The target is a DRBM domain-containing protein from an unclassified Peniophora, and the sequence here may be just one domain of it.

Target sequence: MSSNAEECQDPGYDKNADYILKLNNYLGHTKQLGNFEWTITTEGPTNAATHYATAKLNGVAIGSGHWGKINLAKKVAAFQALKYLKQV

Starting minibinder: MNLLELEREPRELARQMRRNYAHQVDFVREMIESGSPELRALAQRIYDIFTEMIRRAAAPGGDPDDLELEFDERFNDLKKLYKKQS

Structure prediction before any mutation:
């Protein structure tokens, strides 16, 4: 079931938070950035594309999200990754 | 789109993007300064992509998405190359 272009429906999701920044700061502080990667797949025409972002740590998917803009897809995935890491 | 993205000036988007990639860009700079020739070449390419990505984010109506995707892919390549050589 795809989510629409609206924000994540998780009660803890704050649409105003900068989850990408929070994730990068945590991974940087804990020296895990070398083991972290984004995987992005894109579907649909350029003007109506959907981007699927997966945050991977040590090859393990720890968060995912999708959106019409890569930044927003990453933001949802970053929130999920932070939950996995118990930082939100 | 969330309200933060709709309300932000292009320059604020560019500043947020600089913050979000600061750690990766630090590694890229380190490879430019101290990496093997192959690492330096790839890192320089990534830095050029980042620079243009920021310029587009700062421009009214600019769309950095294609460059952000390329940045992510090339940064993954840089990490793989670094691990292979270390």

Every structure and every effect on binding described here is a computer prediction, not a measurement.

The first candidate paired p.Asn2Tyr with p.Leu4Ile. The binder's Asn2 only grazed target Lys15, and its Leu4 made no lasting contact. Predicted binding was essentially unchanged, and the starting design remained the current lead. Tyr2 settled against target Trp67 while Ile4 stayed out of contact, so an extra aromatic contact at this end apparently added little.

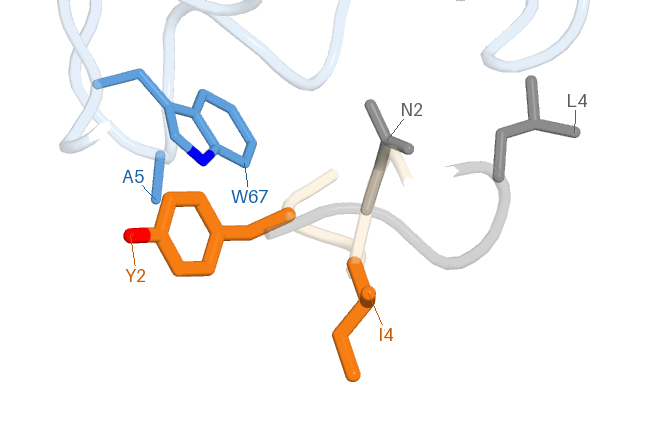
The p.Asn2Tyr and p.Leu4Ile sites near target Ala5 and Trp67, with the old binder overlaid on the new pose, old side chains in gray, new ones in orange and target residues in blue. Only one of the repeated predictions is pictured each time, with dashes for its possible hydrogen bonds; the text goes by what most predictions agree on, which may be fewer bonds.

Next came p.Asn20Asp and p.Val25Met, both in helix 1. Binder Asn20 rested on target Ile20 and hydrogen-bonded through its backbone to target Asn24, while Val25 had no regular partner. This candidate was superior by the score and became the current lead. Asp20 kept both interactions, and Met25 found none. Elsewhere, binder Leu3 reached target Leu72, and binder His23 left target Asn24. A negative charge may suit this lysine-rich face, though neither mutation was tested alone.

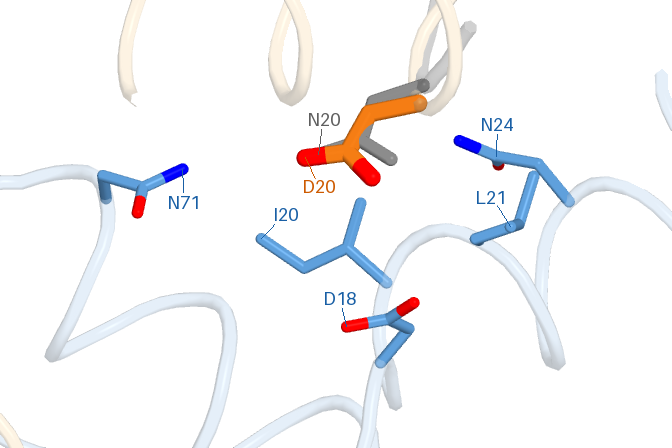
The p.Asn20Asp site with target Asp18, Ile20, Leu21, Asn24 and Asn71.

In helix 3, p.Asp72Phe was combined with p.Lys83Tyr. Binder Asp72 lay against target Trp38 and formed a salt bridge with target Lys74, and binder Lys83 hydrogen-bonded to the target's Gly34 backbone and Asn35. Predicted binding was weaker. Phe72 touched target Trp38 and Ile40, but Tyr83 held nothing, and the binder shifted, pulling Asp20 from its partners. The added hydrophobic contact probably could not make up for the lost polar ones and the displaced pose.

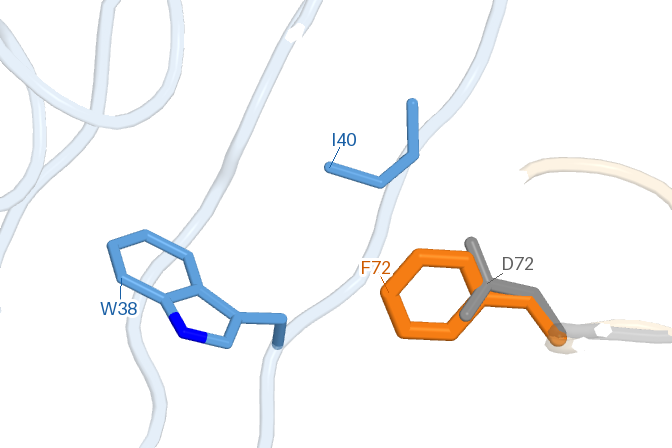
The p.Asp72Phe site with target Trp38 and Ile40, the old binder overlaid on the new pose.

Another candidate carried p.Asn2Trp and p.Lys83Phe, replacing the binder residue that brushed target Lys15 and the one bonded to target Gly34 and Asn35. The score was about level with the current lead's. Trp2 found no stable partner, and Phe83 leaned on Gly34 without hydrogen bonds. Lys83's bonds thus looked dispensable, hinting that the previous setback involved position 72 or tyrosine in particular.

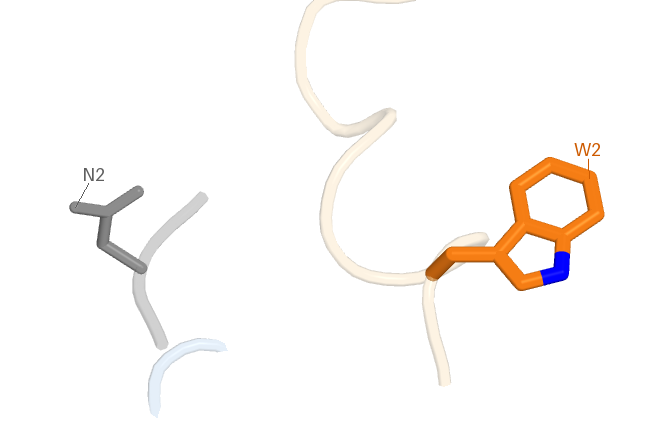
The p.Asn2Trp site, with the old binder overlaid on the new pose and no target residue near enough to draw.

The mutations p.Tyr21Asp and p.Tyr82Trp followed. Binder Tyr21 hydrogen-bonded to target Lys74, whereas Tyr82 had no consistent contact. Predicted binding was much stronger, and both were carried forward in the current lead. Asp21 merely skimmed target Asn24, and Trp82 stayed clear of the target. Farther away, binder Glu5 gained contacts with target Trp67 and Leu72 and a salt bridge to Lys75. The local contacts do not explain so large a gain, although a smaller, acidic residue near Lys74 may have helped helix 1 settle.

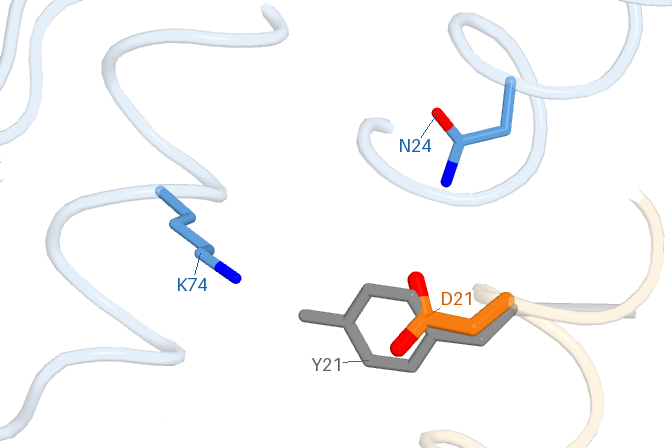
The p.Tyr21Asp site with target Asn24 and Lys74.

Two charges were reversed by p.Asp20Arg and p.Lys79Asp. Binder Asp20 now touched target Ile20 and hydrogen-bonded with target Leu21 and Asn24. Binder Lys79 lay on target Gly34 and bonded to the backbone of target Phe36. The result was far inferior by the score. Arg20 brought positive charge close to target Lys74, Asp79 lost the Phe36 bond, and binder Glu5 let go. Both repulsion and the missing hydrogen-bond donor plausibly contributed.

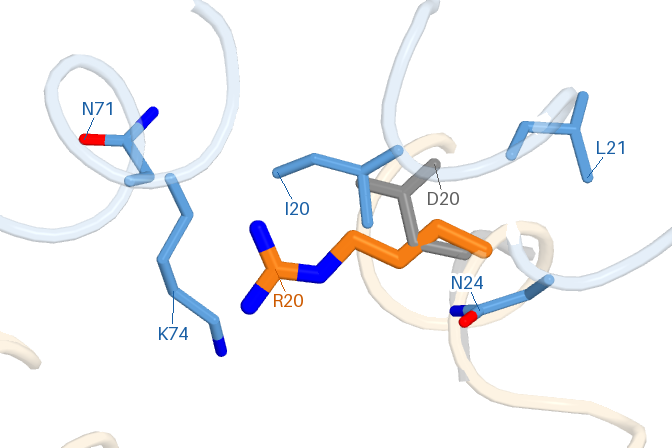
The p.Asp20Arg site with target Ile20, Leu21, Asn24, Asn71 and Lys74.

With p.Leu13Ser and p.Asp20Phe, the binder changed a leucine that just reached target Asn71 and the aspartate beside target Ile20, Leu21 and Asn24. Predicted binding fell sharply. No reliable arrangement emerged, so the new contacts are unknown. Phenylalanine may be too bulky and nonpolar for the site, or serine may have destabilized helix 1.

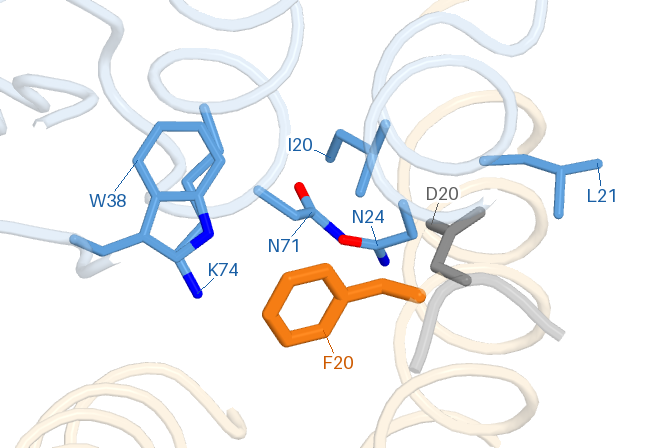
The p.Asp20Phe site with nearby target residues, including Ile20, Leu21, Asn24 and Lys74.

The next pair, p.Asp20Asn and p.Gln24Glu, swapped acid and amide. Binder Asp20 and Gln24 both hydrogen-bonded to target Asn24, and Gln24 also touched target Leu33. By the score, this candidate was greatly inferior. Asn20 retained the aspartate's contacts and Glu24 still bonded to Asn24, but the Leu33 contact and those of binder Glu5 disappeared. Where the charge sits seems to matter, with an acid perhaps welcome at 20 and unwelcome beside a leucine.

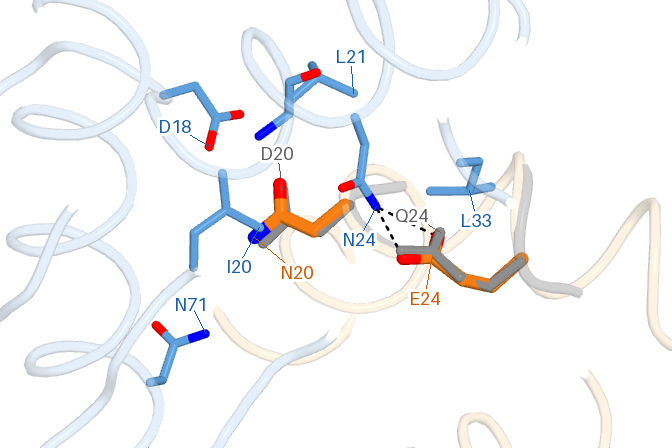
The p.Asp20Asn and p.Gln24Glu sites with target residues including Ile20, Leu21, Asn24 and Leu33.

One candidate joined p.Gln16Leu to p.Leu69Phe. Binder Gln16 sat against target Asp18, and binder Leu69, in helix 3, against target Ile40. Binding was predicted to be much weaker. The complex could not be modelled with confidence. Leucine is a poor partner for an aspartate, and phenylalanine may have crowded Ile40, but the two effects cannot be separated.

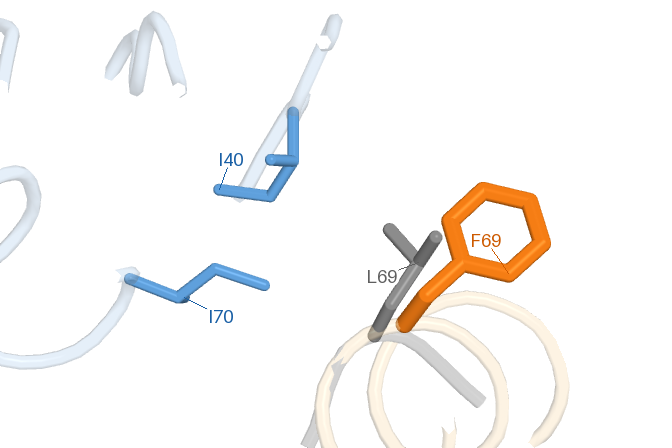
The p.Leu69Phe site with target Ile40 and Ile70, the variant overlaid on the earlier design's pose.

Near the binder's N-terminus came p.Asn2Thr and p.Arg8Lys. In the current lead, Asn2 touched target Trp67, and Arg8 sat near the similarly charged target Lys75. Predicted binding hardly moved, and neither mutation was kept. Thr2 grazed target Glu7 and Lys8 had no persistent contact, suggesting that neither the Trp67 contact nor the repulsion counted for much.

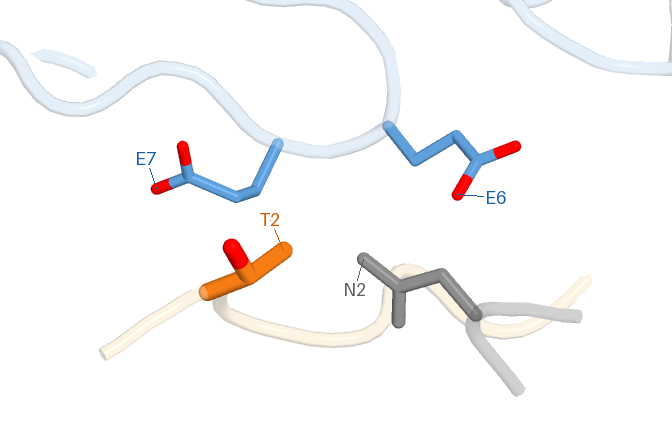
The p.Asn2Thr site with target Glu6 and Glu7, the old binder overlaid on the new pose.

Then p.Glu5Asp was tried with p.Gln24Glu. Binder Glu5 touched target Lys15, Trp67 and Leu72 and paired with Lys75, while binder Gln24 engaged target Asn24 and Leu33. This proved far inferior by the score. The shorter Asp5 reached only Lys15, and Glu24 lost both the hydrogen bond and the Leu33 contact. Two large drops now shared Glu24, which casts suspicion on it without isolating it.

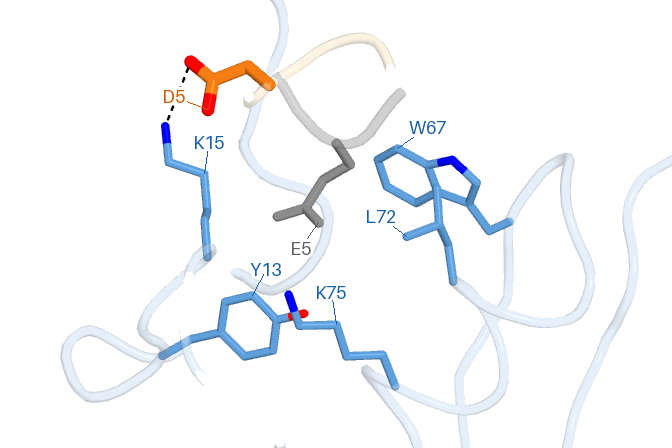
The p.Glu5Asp site with target Tyr13, Lys15, Trp67, Leu72 and Lys75.

The combination of p.Asp20Gly and p.Asp21Tyr replaced neighboring binder acids, the first held by target Ile20, Leu21 and Asn24, the second only faintly touching Asn24. Predicted binding weakened. Gly20 kept just the backbone bond to Asn24, and Tyr21 recovered its bond to target Lys74. The binder's first three residues gained contacts as Glu5 lost its own. Removing two acids near Lys74 and the packing on Ile20 likely outweighed the gains.

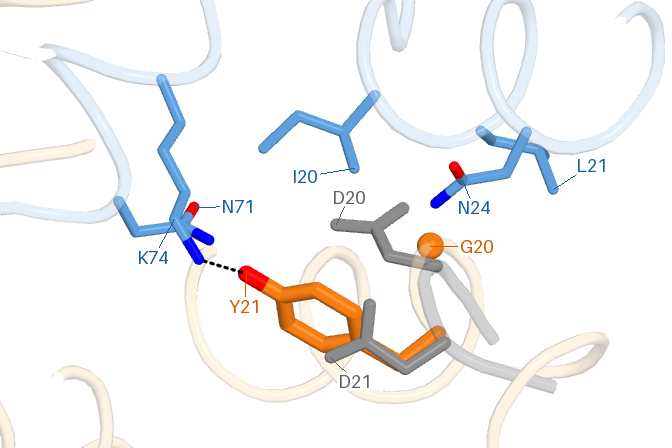
The p.Asp20Gly and p.Asp21Tyr sites with target Ile20, Leu21, Asn24, Asn71 and Lys74.

Aromatic rings entered helix 1 through p.Arg8Tyr and p.Gln16Phe. Binder Arg8 had been near target Lys75, and binder Gln16 against target Asp18. The candidate was inferior by a wide margin on the score, and its placement was too uncertain to read contacts from. Both hydrophobic replacements of Gln16 had now accompanied such a result, so Asp18 may need a polar neighbor.

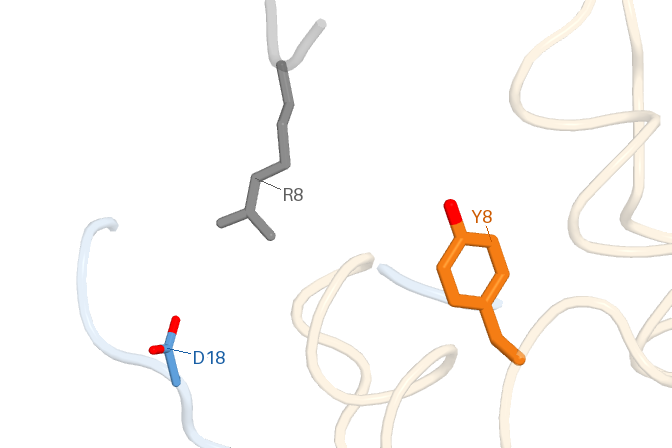
The p.Arg8Tyr site with target Asp18, the variant overlaid on the earlier design's pose.

Next, p.Asn2Trp appeared alongside p.Asp20Leu. Binder Asn2 lay on target Trp67, and binder Asp20 against target Ile20, Leu21 and Asn24. Predicted binding was far weaker, with no dependable model of the complex. Since Trp2 had been tolerated in an earlier design, Leu20 is the likelier cause. It resembles aspartate in shape but offers neither charge nor side-chain hydrogen bonds.

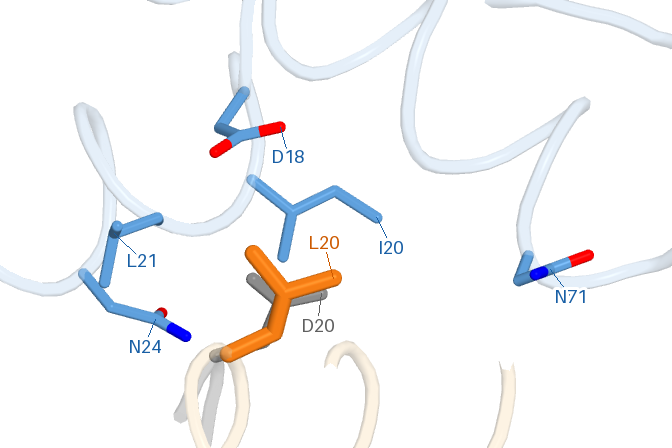
The p.Asp20Leu site with target Asp18, Ile20, Leu21, Asn24 and Asn71.

The pair p.Glu5Ser and p.Asp20Glu altered binder Glu5, the partner of target Lys75 and its neighbors, and binder Asp20, next to target Ile20 and Leu21. The score rated it much inferior. Ser5 made no lasting contact. Glu20 gained a hydrogen bond to target Asn71 but approached the negative target Asp18, and binder Gln24 lost target Asn24 and Leu33. An acid at 20 may therefore need to be short, though Ser5 could share responsibility.

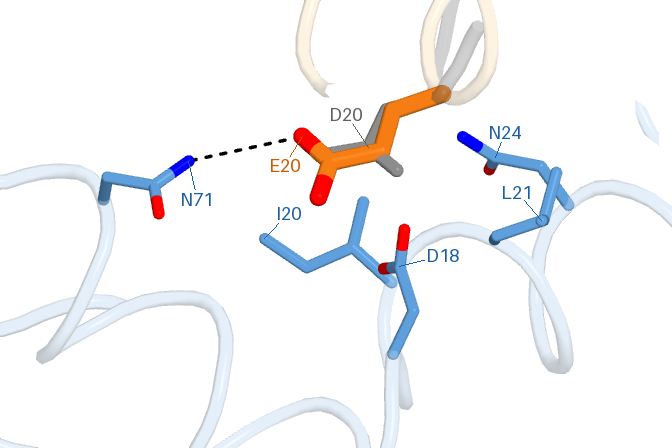
The p.Asp20Glu site with target Asp18, Ile20, Leu21, Asn24 and Asn71.

Another candidate brought together p.His23Tyr and p.Lys79Leu. Binder His23 hydrogen-bonded to target Asn25 and touched target Gly28, while binder Lys79 engaged target Gly34 and the Phe36 backbone. Predicted binding came out weaker. Tyr23 spread across target Asn25, Gly28 and His29, bonding to the histidine. Leu79 kept only Gly34, and binder Glu5 disengaged. As with Asp79, losing the amine that bonded to the target backbone is a plausible cost.

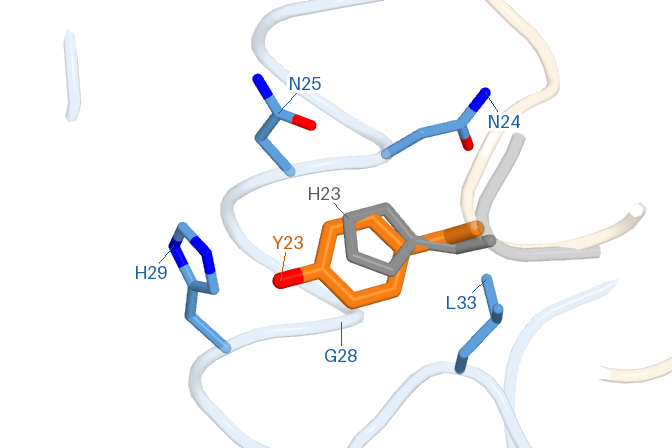
The p.His23Tyr site with target Asn24, Asn25, Gly28, His29 and Leu33.

Two binder acids were replaced in p.Glu5Pro and p.Asp72Thr. Glu5 had formed a salt bridge with target Lys75, and Asp72 one with target Lys74 while touching target Trp38. By the score, the candidate was comparable to the current lead, which stayed in place. Pro5 nestled against target Trp67, Leu72, Lys75 and Val76, and Thr72 against Trp38 and Ile40. Both bridges were gone, as was binder Asp63's to target Lys69. Compact packing apparently compensated, so none of the three looked essential.

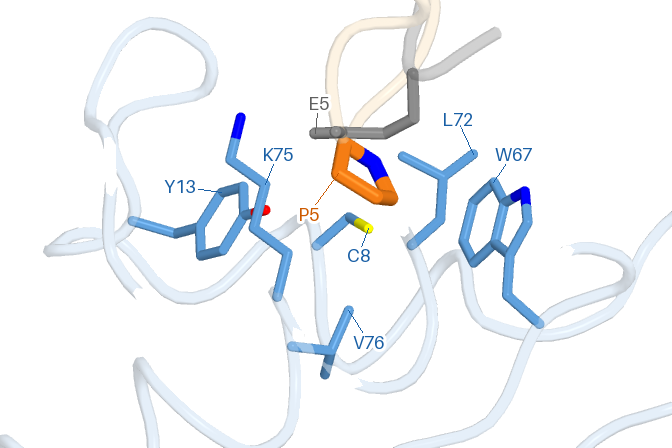
The p.Glu5Pro site with target residues including Trp67, Leu72, Lys75 and Val76, the old binder overlaid on the new pose.

The mutations p.His23Pro and p.Lys83Arg changed the binder histidine beside target Asn25 and Gly28 and the lysine bonded to target Gly34 and Asn35. Predicted binding was stronger, making this the current lead. Pro23 fitted against target Leu21, Asn24 and Asn25. Arg83 kept the Gly34 backbone bond and added a salt bridge to target Glu37. Binder Leu69, Lys79 and Trp82 picked up target Ile70, Leu33 and Gly34, respectively, while Glu5 lost its contacts. Proline's compact ring and arginine's reach may both have helped.

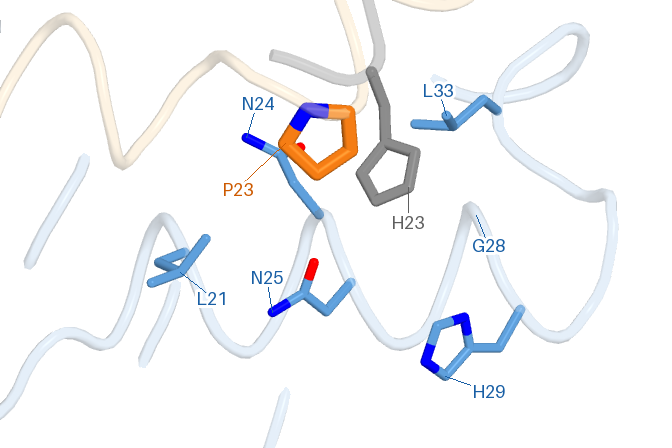
The p.His23Pro site with target Leu21, Asn24, Asn25, Gly28, His29 and Leu33.

That candidate was the best overall, with a confidently modelled interface and far stronger predicted binding than the start. It carried p.Asn20Asp, p.Tyr21Asp, p.His23Pro, p.Val25Met, p.Tyr82Trp and p.Lys83Arg.

Final sequence: MNLLELEREPRELARQMRRDDAPQMDFVREMIESGSPELRALAQRIYDIFTEMIRRAAAPGGDPDDLELEFDERFNDLKKLWRKQS

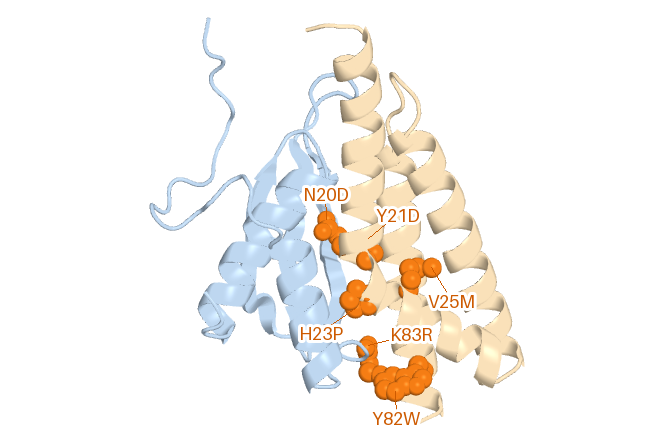
The final complex, with the target in pale blue, the binder in pale orange and side chains that differ from the start as orange spheres.

The predictions favor a binder that holds this target with two helices, though the paired mutations leave individual preferences tentative. On helix 1, they favor short acids at 20 and 21 and a compact proline at 23, against target Ile20, Leu21, Asn24 and Asn25. Neutral glutamine at 24 suits target Asn24 and Leu33, and a polar residue at 16 suits target Asp18.

Around helix 3, the favored design sets acids at 63, 68 and 72 opposite target Lys69 and Lys74, although threonine at 72 was tolerated. Binder Leu69 covers target Ile40 and Ile70, and binder Asn76 bonds to the target's Trp38 backbone. Lysine at 79 and arginine at 83 supply hydrogen bonds to the target backbone at Leu33, Gly34 and Phe36, with the arginine also meeting Glu37.

The predictions argue against hydrophobic, positive or longer side chains at binder position 20, glutamate at 24, hydrophobic residues at 16 and loss of lysine at 79, and more tentatively against phenylalanine at 69 or 72. Contacts from the binder's N-terminus came and went, and the best design did without them.